Scientist: The target is a Streptomyces siderophore-interacting protein: MRITLAVHMETGDRAGASDDLYGWLRQDPELRGLVRRESPLDAPAGAMGASSEVLTLVLAPDGPTAAVGAAVVVWLQNRRGNQTVTIHQPTGTQVVVSAEQVRALTAQGATELAQRVAEALQQ

The starting binder is an antibody Fv, with its heavy chain (HC) and light chain (LC) each numbered sequentially: VH: QVQLVQSGAEVKKPGASVKVSCKAFGYTFTKFAIHWVRQAPGQGLEWVGWIFSDIGETNYAQKFQGRVTMTRDTSISTAYMELSRLRSDDTAVYYCARNTAFYNGFAIWGQGTMVTVSS VL: DIQMTQSPSSVSASVGDRVTIACRASESISKQLNWYQQRPGKAPQLLIYAASKLESGVPSRFSGSGSGTDFTLTINSLQPEDFATYYCQQDEESPVTFGGGTKLEIK

Folding the sequences together gives this model.
Amino acid sequence: MRITLAVHMETGDRAGASDDLYGWLRQDPELRGLVRRESPLDAPAGAMGASSEVLTLVLAPDGPTAAVGAAVVVWLQNRRGNQTVTIHQPTGTQVVVSAEQVRALTAQGATELAQRVAEALQQ
Amino acid sequence: QVQLVQSGAEVKKPGASVKVSCKAFGYTFTKFAIHWVRQAPGQGLEWVGWIFSDIGETNYAQKFQGRVTMTRDTSISTAYMELSRLRSDDTAVYYCARNTAFYNGFAIWGQGTMVTVSS
Amino acid sequence: DIQMTQSPSSVSASVGDRVTIACRASESISKQLNWYQQRPGKAPQLLIYAASKLESGVPSRFSGSGSGTDFTLTINSLQPEDFATYYCQQDEESPVTFGGGTKLEIK
Repeated sequence: MRITLAVHMETGDRAGASDDLYGWLRQDPELRGLVRRESPLDAPAGAMGASSEVLTLVLAPDGPTAAVGAAVVVWLQNRRGNQTVTIHQPTGTQVVVSAEQVRALTAQGATELAQRVAEALQQ
Repeated sequence: QVQLVQSGAEVKKPGASVKVSCKAFGYTFTKFAIHWVRQAPGQGLEWVGWIFSDIGETNYAQKFQGRVTMTRDTSISTAYMELSRLRSDDTAVYYCARNTAFYNGFAIWGQGTMVTVSS
Repeated sequence: DIQMTQSPSSVSASVGDRVTIACRASESISKQLNWYQQRPGKAPQLLIYAASKLESGVPSRFSGSGSGTDFTLTINSLQPEDFATYYCQQDEESPVTFGGGTKLEIK
């Protein structure tokens, strides 16, 4: 299963945020070898630095969906600003997690959100 | 109120193209993919493809590969499906549909666009 | 591609009856199975997702069950508004595929 992560934000450095998420995912031993950078389809032609706006993971059927869910939620908890991570599944489903959503949650609520994201990725 | 509103019915000749629009209301357009599903008169449902509204990536059923193009305009919350080299068996109602958050299944459907291909 | 086979293709029933509709996948789809109701001239409406989970606003007389390749939609105590066509649909993998439909008619 190939999934794609895109970082969205109204203001600020989207490419920098995407690169930061890439580095974050590579710190997780379960994800390090699975994550790659790709350019999105609507990226401006010839744009320098824009090639890292999306991240791609190829997961085995029993792959580390819990690690993906947890990593995304924790990354959003620790970021400043109002970015969103959208996870794109090959079946045409977008799973959206926002910094605003995560910050409104208790620690247990954030854990439950990570579990729901993981479950959506296994579906 | 969440809804998808499609462009009006079209009558086309074989060999022509058609472009159907699907405008989203009541939700953030870039948070959900748009799927296209068609239904020939008296027939079942047939999936055509999807587009990710935020990044524009597409996936088409093999049957339509090379004839269908799906696009979107995020500034007006609108998805498009263009089908070229039309033939009589493309006569159908074309629906756009959206899934639910975190779960699969098309909870929101457009009203449908009848496309009639006749000589 | 995953083929979805519904049976029966049509069924006649009376108000108050219990009806069961079957859907079979050509390969395992786990619980990635949805059910839709379509009334004549209308867009389909989602009833059941993830094989057994009821969509918001759907009456509790509808239920879904199954996993793997064999799935069932059950309608308890049919109401007049339940006479429609029912479709199953898998979302385990692309291409997304639908069953052929089951038309539920009044006896």

Where do they meet?

Colleague: Mainly along target residues His88 to Val96, two strands joined by a turn at Pro90 and Thr91, and on a neighbouring helix carrying Arg116. Binder residues get an HC or LC label; the others are the target's. Every structure and effect on binding here is computed, not measured.

Scientist: Does HC F102Y make the binder stickier?

Colleague: No, it is predicted to be less sticky. HC Phe102, in CDR-H3, rests against Val95, Arg116, Val117 and Ala120. Tyrosine adds hydrogen bonds to the Val96 backbone and to Gln123, but loses Val117. Its hydroxyl may suit this largely nonpolar patch poorly.

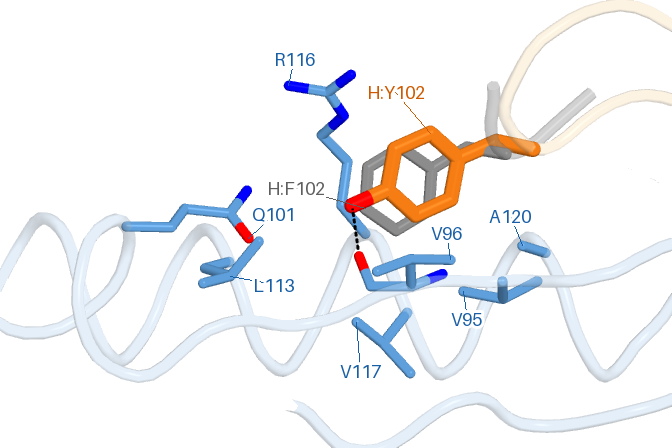
HC F102Y near Val95, Arg116 and Val117, with the old side chain gray, the new one orange and target residues blue. The close-ups each come from a single predicted structure, whose polar contacts are dashed; a bond that most other predictions lack is treated as absent in the text.

Scientist: Tell me plainly whether HC D54I + LC Q32I helps or harms binding.

Colleague: It harms predicted binding badly. HC Asp54 hydrogen-bonds to His8 and His88, while LC Gln32 lies against Gln123. The variant cannot be placed reliably, so its contacts are unknown. Isoleucine's side chain cannot hydrogen-bond to the histidines, a plausible cost, though either substitution could be responsible.

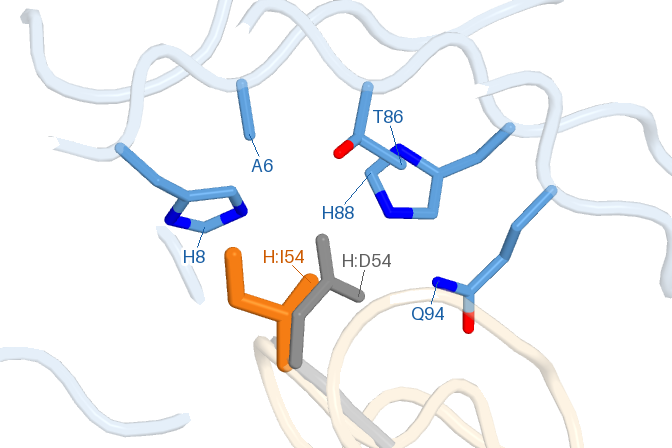
HC D54I laid onto the parent's pose, near His8, His88 and Gln94.

Scientist: What would you expect HC F102W + LC S94V to do to binding, if anything?

Colleague: Probably strengthen it, and this becomes the parent sequence. HC Trp102 keeps Val95, Arg116 and Val117, though not Ala120. LC Val94 trades serine's hydrogen bond to the Pro90 backbone for packing against Thr91. Both add nonpolar surface that may fit better, but their contributions cannot be separated.

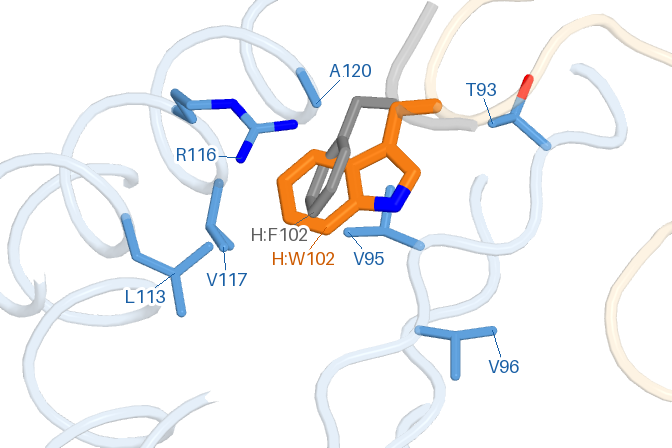
HC F102W beside Val95, Arg116, Val117 and Ala120.

Scientist: In deciding what to keep, should we expect HC A33N + LC E93F to bind worse than that parent?

Colleague: Yes, far worse in the prediction. HC Ala33 hydrogen-bonds through its backbone to Gln94, and LC Glu93 only grazes Thr91. No dependable arrangement emerges for the variant. Asparagine may crowd the close approach to Gln94, although this pair alone cannot show that.

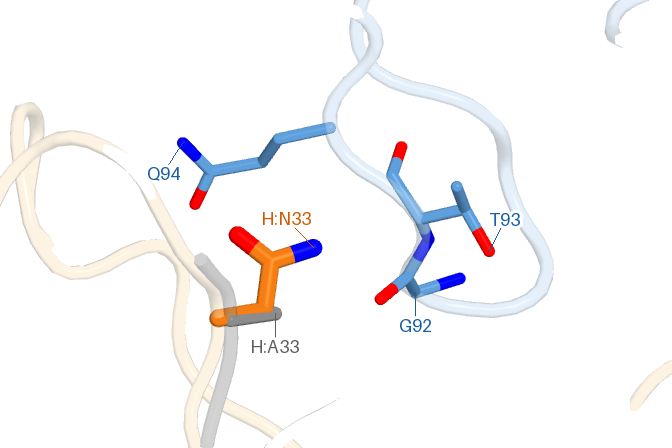
HC A33N laid onto the parent's pose, beside Gly92, Thr93 and Gln94.

Scientist: How does HC N104A + LC V96L look for binding?

Colleague: Promising: modelled binding improves, and both substitutions carry forward. HC Asn104 hydrogen-bonds to Thr91 and Thr93, whereas alanine just brushes Thr93. LC Val96 has no consistent contact, and the longer leucine just reaches Thr91. These contacts do not explain the gain.

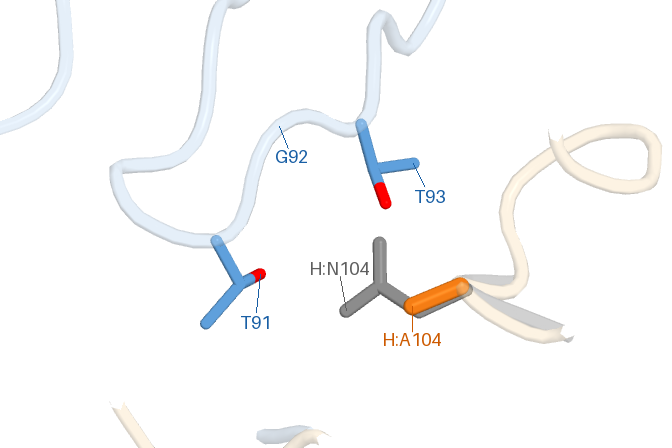
HC N104A next to Thr91, Gly92 and Thr93.

Scientist: Is HC T30Q + HC D54H likely to strengthen binding?

Colleague: No, it probably weakens it greatly. In the parent, the HC Thr30 backbone bonds to Gln94 and HC Asp54 bridges His8 and His88. The variant's position on the target is uncertain. Glutamine could in principle keep a backbone bond, so I suspect the loss of the small, acidic partner for those histidines.

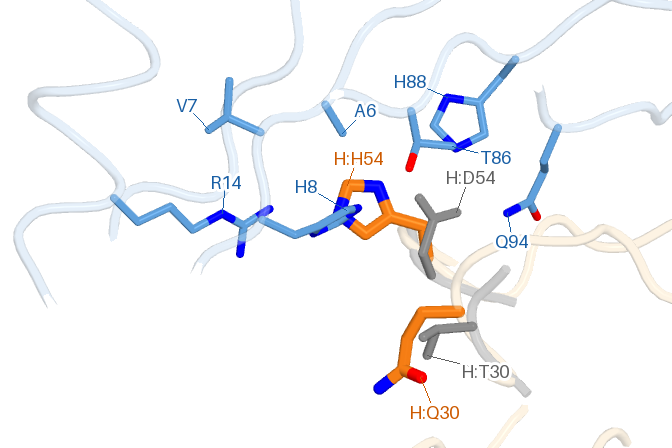
HC T30Q + HC D54H laid onto the parent's pose, with His8, His88 and Gln94.

Scientist: Does HC S53R + LC E92Y make it stickier?

Colleague: No, it is computed to be much less sticky. HC Ser53 makes another backbone hydrogen bond to Gln94, while LC Glu92 skims Thr91. Both replacements are bulkier and make the binder more positive, but without a trustworthy pose I cannot say which change matters.

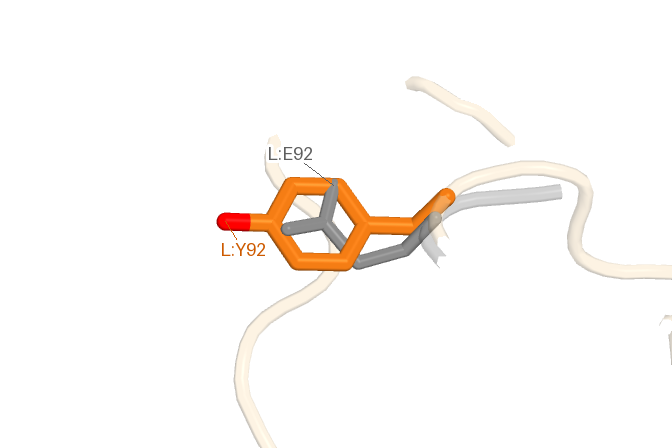
LC E92Y laid onto the parent's pose, with no target residue close enough to draw.

Scientist: Does LC D91T help or harm?

Colleague: It helps predicted binding and joins the parent sequence. Both side chains make only marginal contact with target Thr91, so the effect may be indirect. HC Ala33 gains packing against Gln94, HC Asp54 a hydrogen bond to Gln94, and HC Asn99 packing against Gly92. Meanwhile, HC His35 loses its hold on Gly92, and HC Trp50 its contact with Thr91.

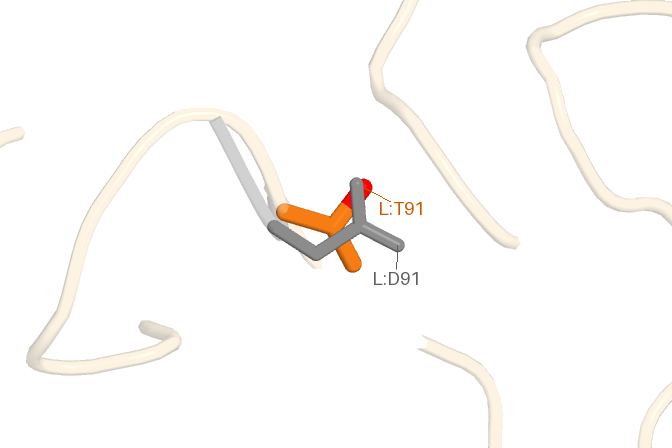
LC D91T, with no target residue close enough to draw.

Scientist: What would you expect from HC G56V + LC L96Q?

Colleague: Probably much weaker binding. HC position 56 scarcely meets Asp42 either way. LC Leu96 now sits against Thr91 in the parent, and glutamine replaces that packing with a hydrogen bond to its backbone. Added contacts from HC Trp50 to Thr91 and HC Trp102 to Leu113 do not compensate. Valine may strain a loop shape that glycine allows, or glutamine may be costly to bury.

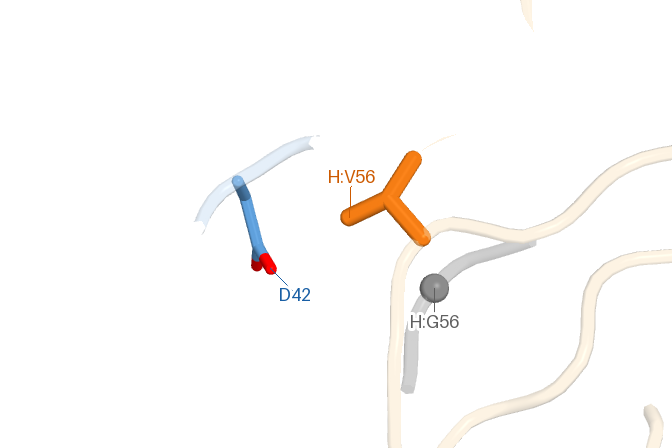
HC G56V near Asp42, with the old binder laid onto the new pose.

Scientist: Should HC T58V bind worse than the parent sequence?

Colleague: No, it is expected to bind about the same, so the parent stays. Neither threonine nor the similarly sized valine makes lasting contact with the target.

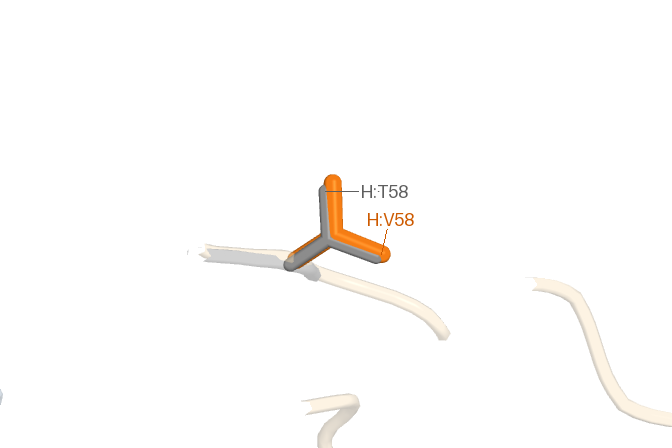
HC T58V, with no target residue close enough to draw.

Scientist: How does HC A33L + HC H35L look?

Colleague: Poor; predicted binding deteriorates sharply. HC Ala33 nestles against Gln94 and bonds to it through the backbone, while HC His35 lightly touches Thr91 and Gly92. The variant has no reliable placement. Leucine may be too large at HC position 33, though losing the histidine could also matter.

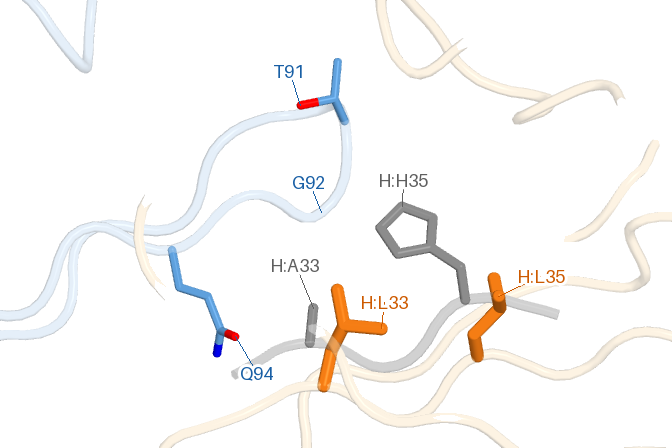
HC A33L + HC H35L near Thr91, Gly92 and Gln94.

Scientist: Is HC F32H + HC W102M likely to strengthen binding?

Colleague: No, it probably weakens it. HC position 32 only grazes Gln94 before and after. HC Met102 keeps Val95 and Arg116 but exchanges Val117 for Ala120. Elsewhere, HC His35 regains Gly92, while hydrogen bonds from HC Asp54 to Gln94 and HC Tyr103 to Thr93 disappear. Tyrosine at HC position 102 also loses Val117, hinting that this contact matters, though methionine is not tested alone.

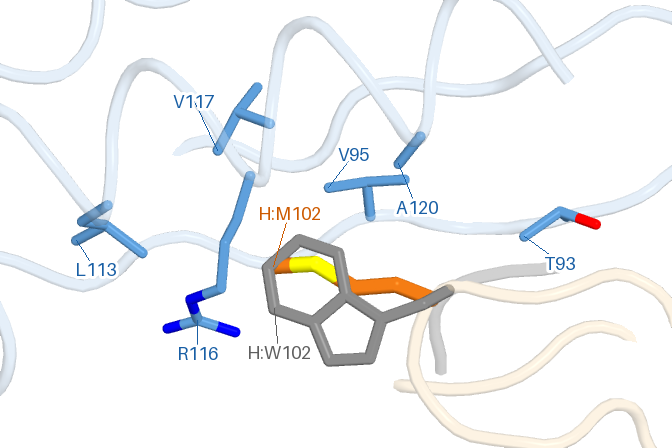
HC W102M among Val95, Arg116, Val117 and Ala120.

Scientist: Does HC A33S + HC W102R make the binder stickier?

Colleague: No, far less sticky in the model. HC Arg102 gives up tryptophan's packing and puts a positive charge near Arg116, which probably repels it. HC Ser33 keeps the backbone bond to Gln94 and adds a bond to the Gly92 backbone, but loses alanine's packing. HC Thr30 and HC Ser53 also lose their bonds to Gln94, so both substitutions may contribute.

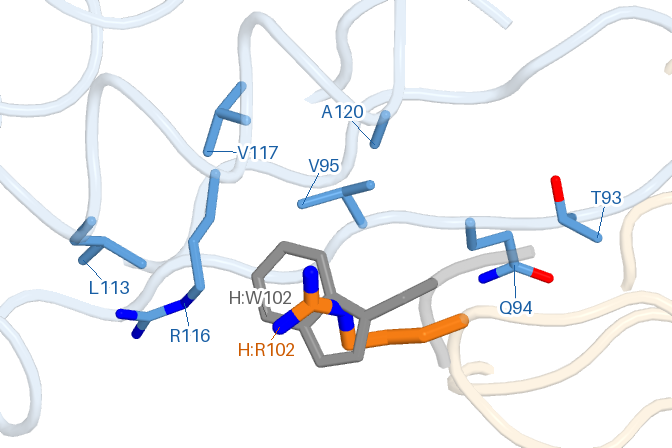
HC W102R near Val95, Leu113, Arg116 and Val117.

Scientist: Tell me plainly whether HC A33N alone helps or harms.

Colleague: It harms predicted binding severely. Asparagine keeps alanine's contacts with Gln94 and adds hydrogen bonds to His88, Gln94 and the Gly92 backbone. However, the binder shifts. HC Lys31 leaves Val96 for His8, Thr84 and Gln94, HC Thr30 loses Gln94, and HC Phe52 loses Gly92. The larger side chain seems to win local bonds at the expense of the surrounding fit.

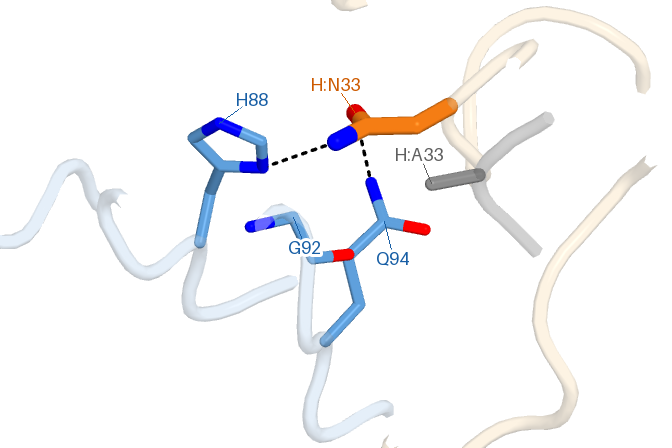
HC A33N beside His88, Gly92 and Gln94.

Scientist: Which design ranks best overall?

Colleague: The one carrying HC F102W + HC N104A + LC D91T + LC S94V + LC V96L. It has a confidently modelled interface and is predicted to bind far better than the start: VH: QVQLVQSGAEVKKPGASVKVSCKAFGYTFTKFAIHWVRQAPGQGLEWVGWIFSDIGETNYAQKFQGRVTMTRDTSISTAYMELSRLRSDDTAVYYCARNTAWYAGFAIWGQGTMVTVSS VL: DIQMTQSPSSVSASVGDRVTIACRASESISKQLNWYQQRPGKAPQLLIYAASKLESGVPSRFSGSGSGTDFTLTINSLQPEDFATYYCQQTEEVPLTFGGGTKLEIK

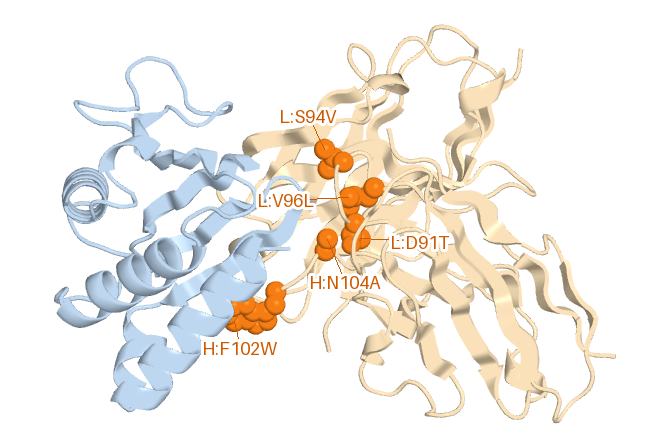
The whole final complex, with the target pale blue, the binder pale orange and side chains that differ from the start as orange spheres.

Scientist: So what does this target want from a binder?

Colleague: The predictions favor a close fit around Gln94, with backbone hydrogen bonds from HC positions 30, 33 and 53, and a small alanine at HC position 33. They favor aspartate at HC position 54 facing His8 and His88, and a hydrophobic aromatic at HC position 102 reaching Val95 and Val117. HC Trp50 and HC Phe52 cover the turn and its flanks, though neither is varied. Near Thr91 and Thr93, the best design uses uncharged residues: HC Ala104, LC Thr91, LC Val94 and LC Leu96.

They argue against extra bulk at HC position 33, a hydroxyl or positive charge at HC position 102, and hydrogen bonds gained at the cost of packing. Many of these preferences rest on paired substitutions. The firmest, each tested alone, are alanine over asparagine at HC position 33, phenylalanine over tyrosine at HC position 102, and threonine over aspartate at LC position 91.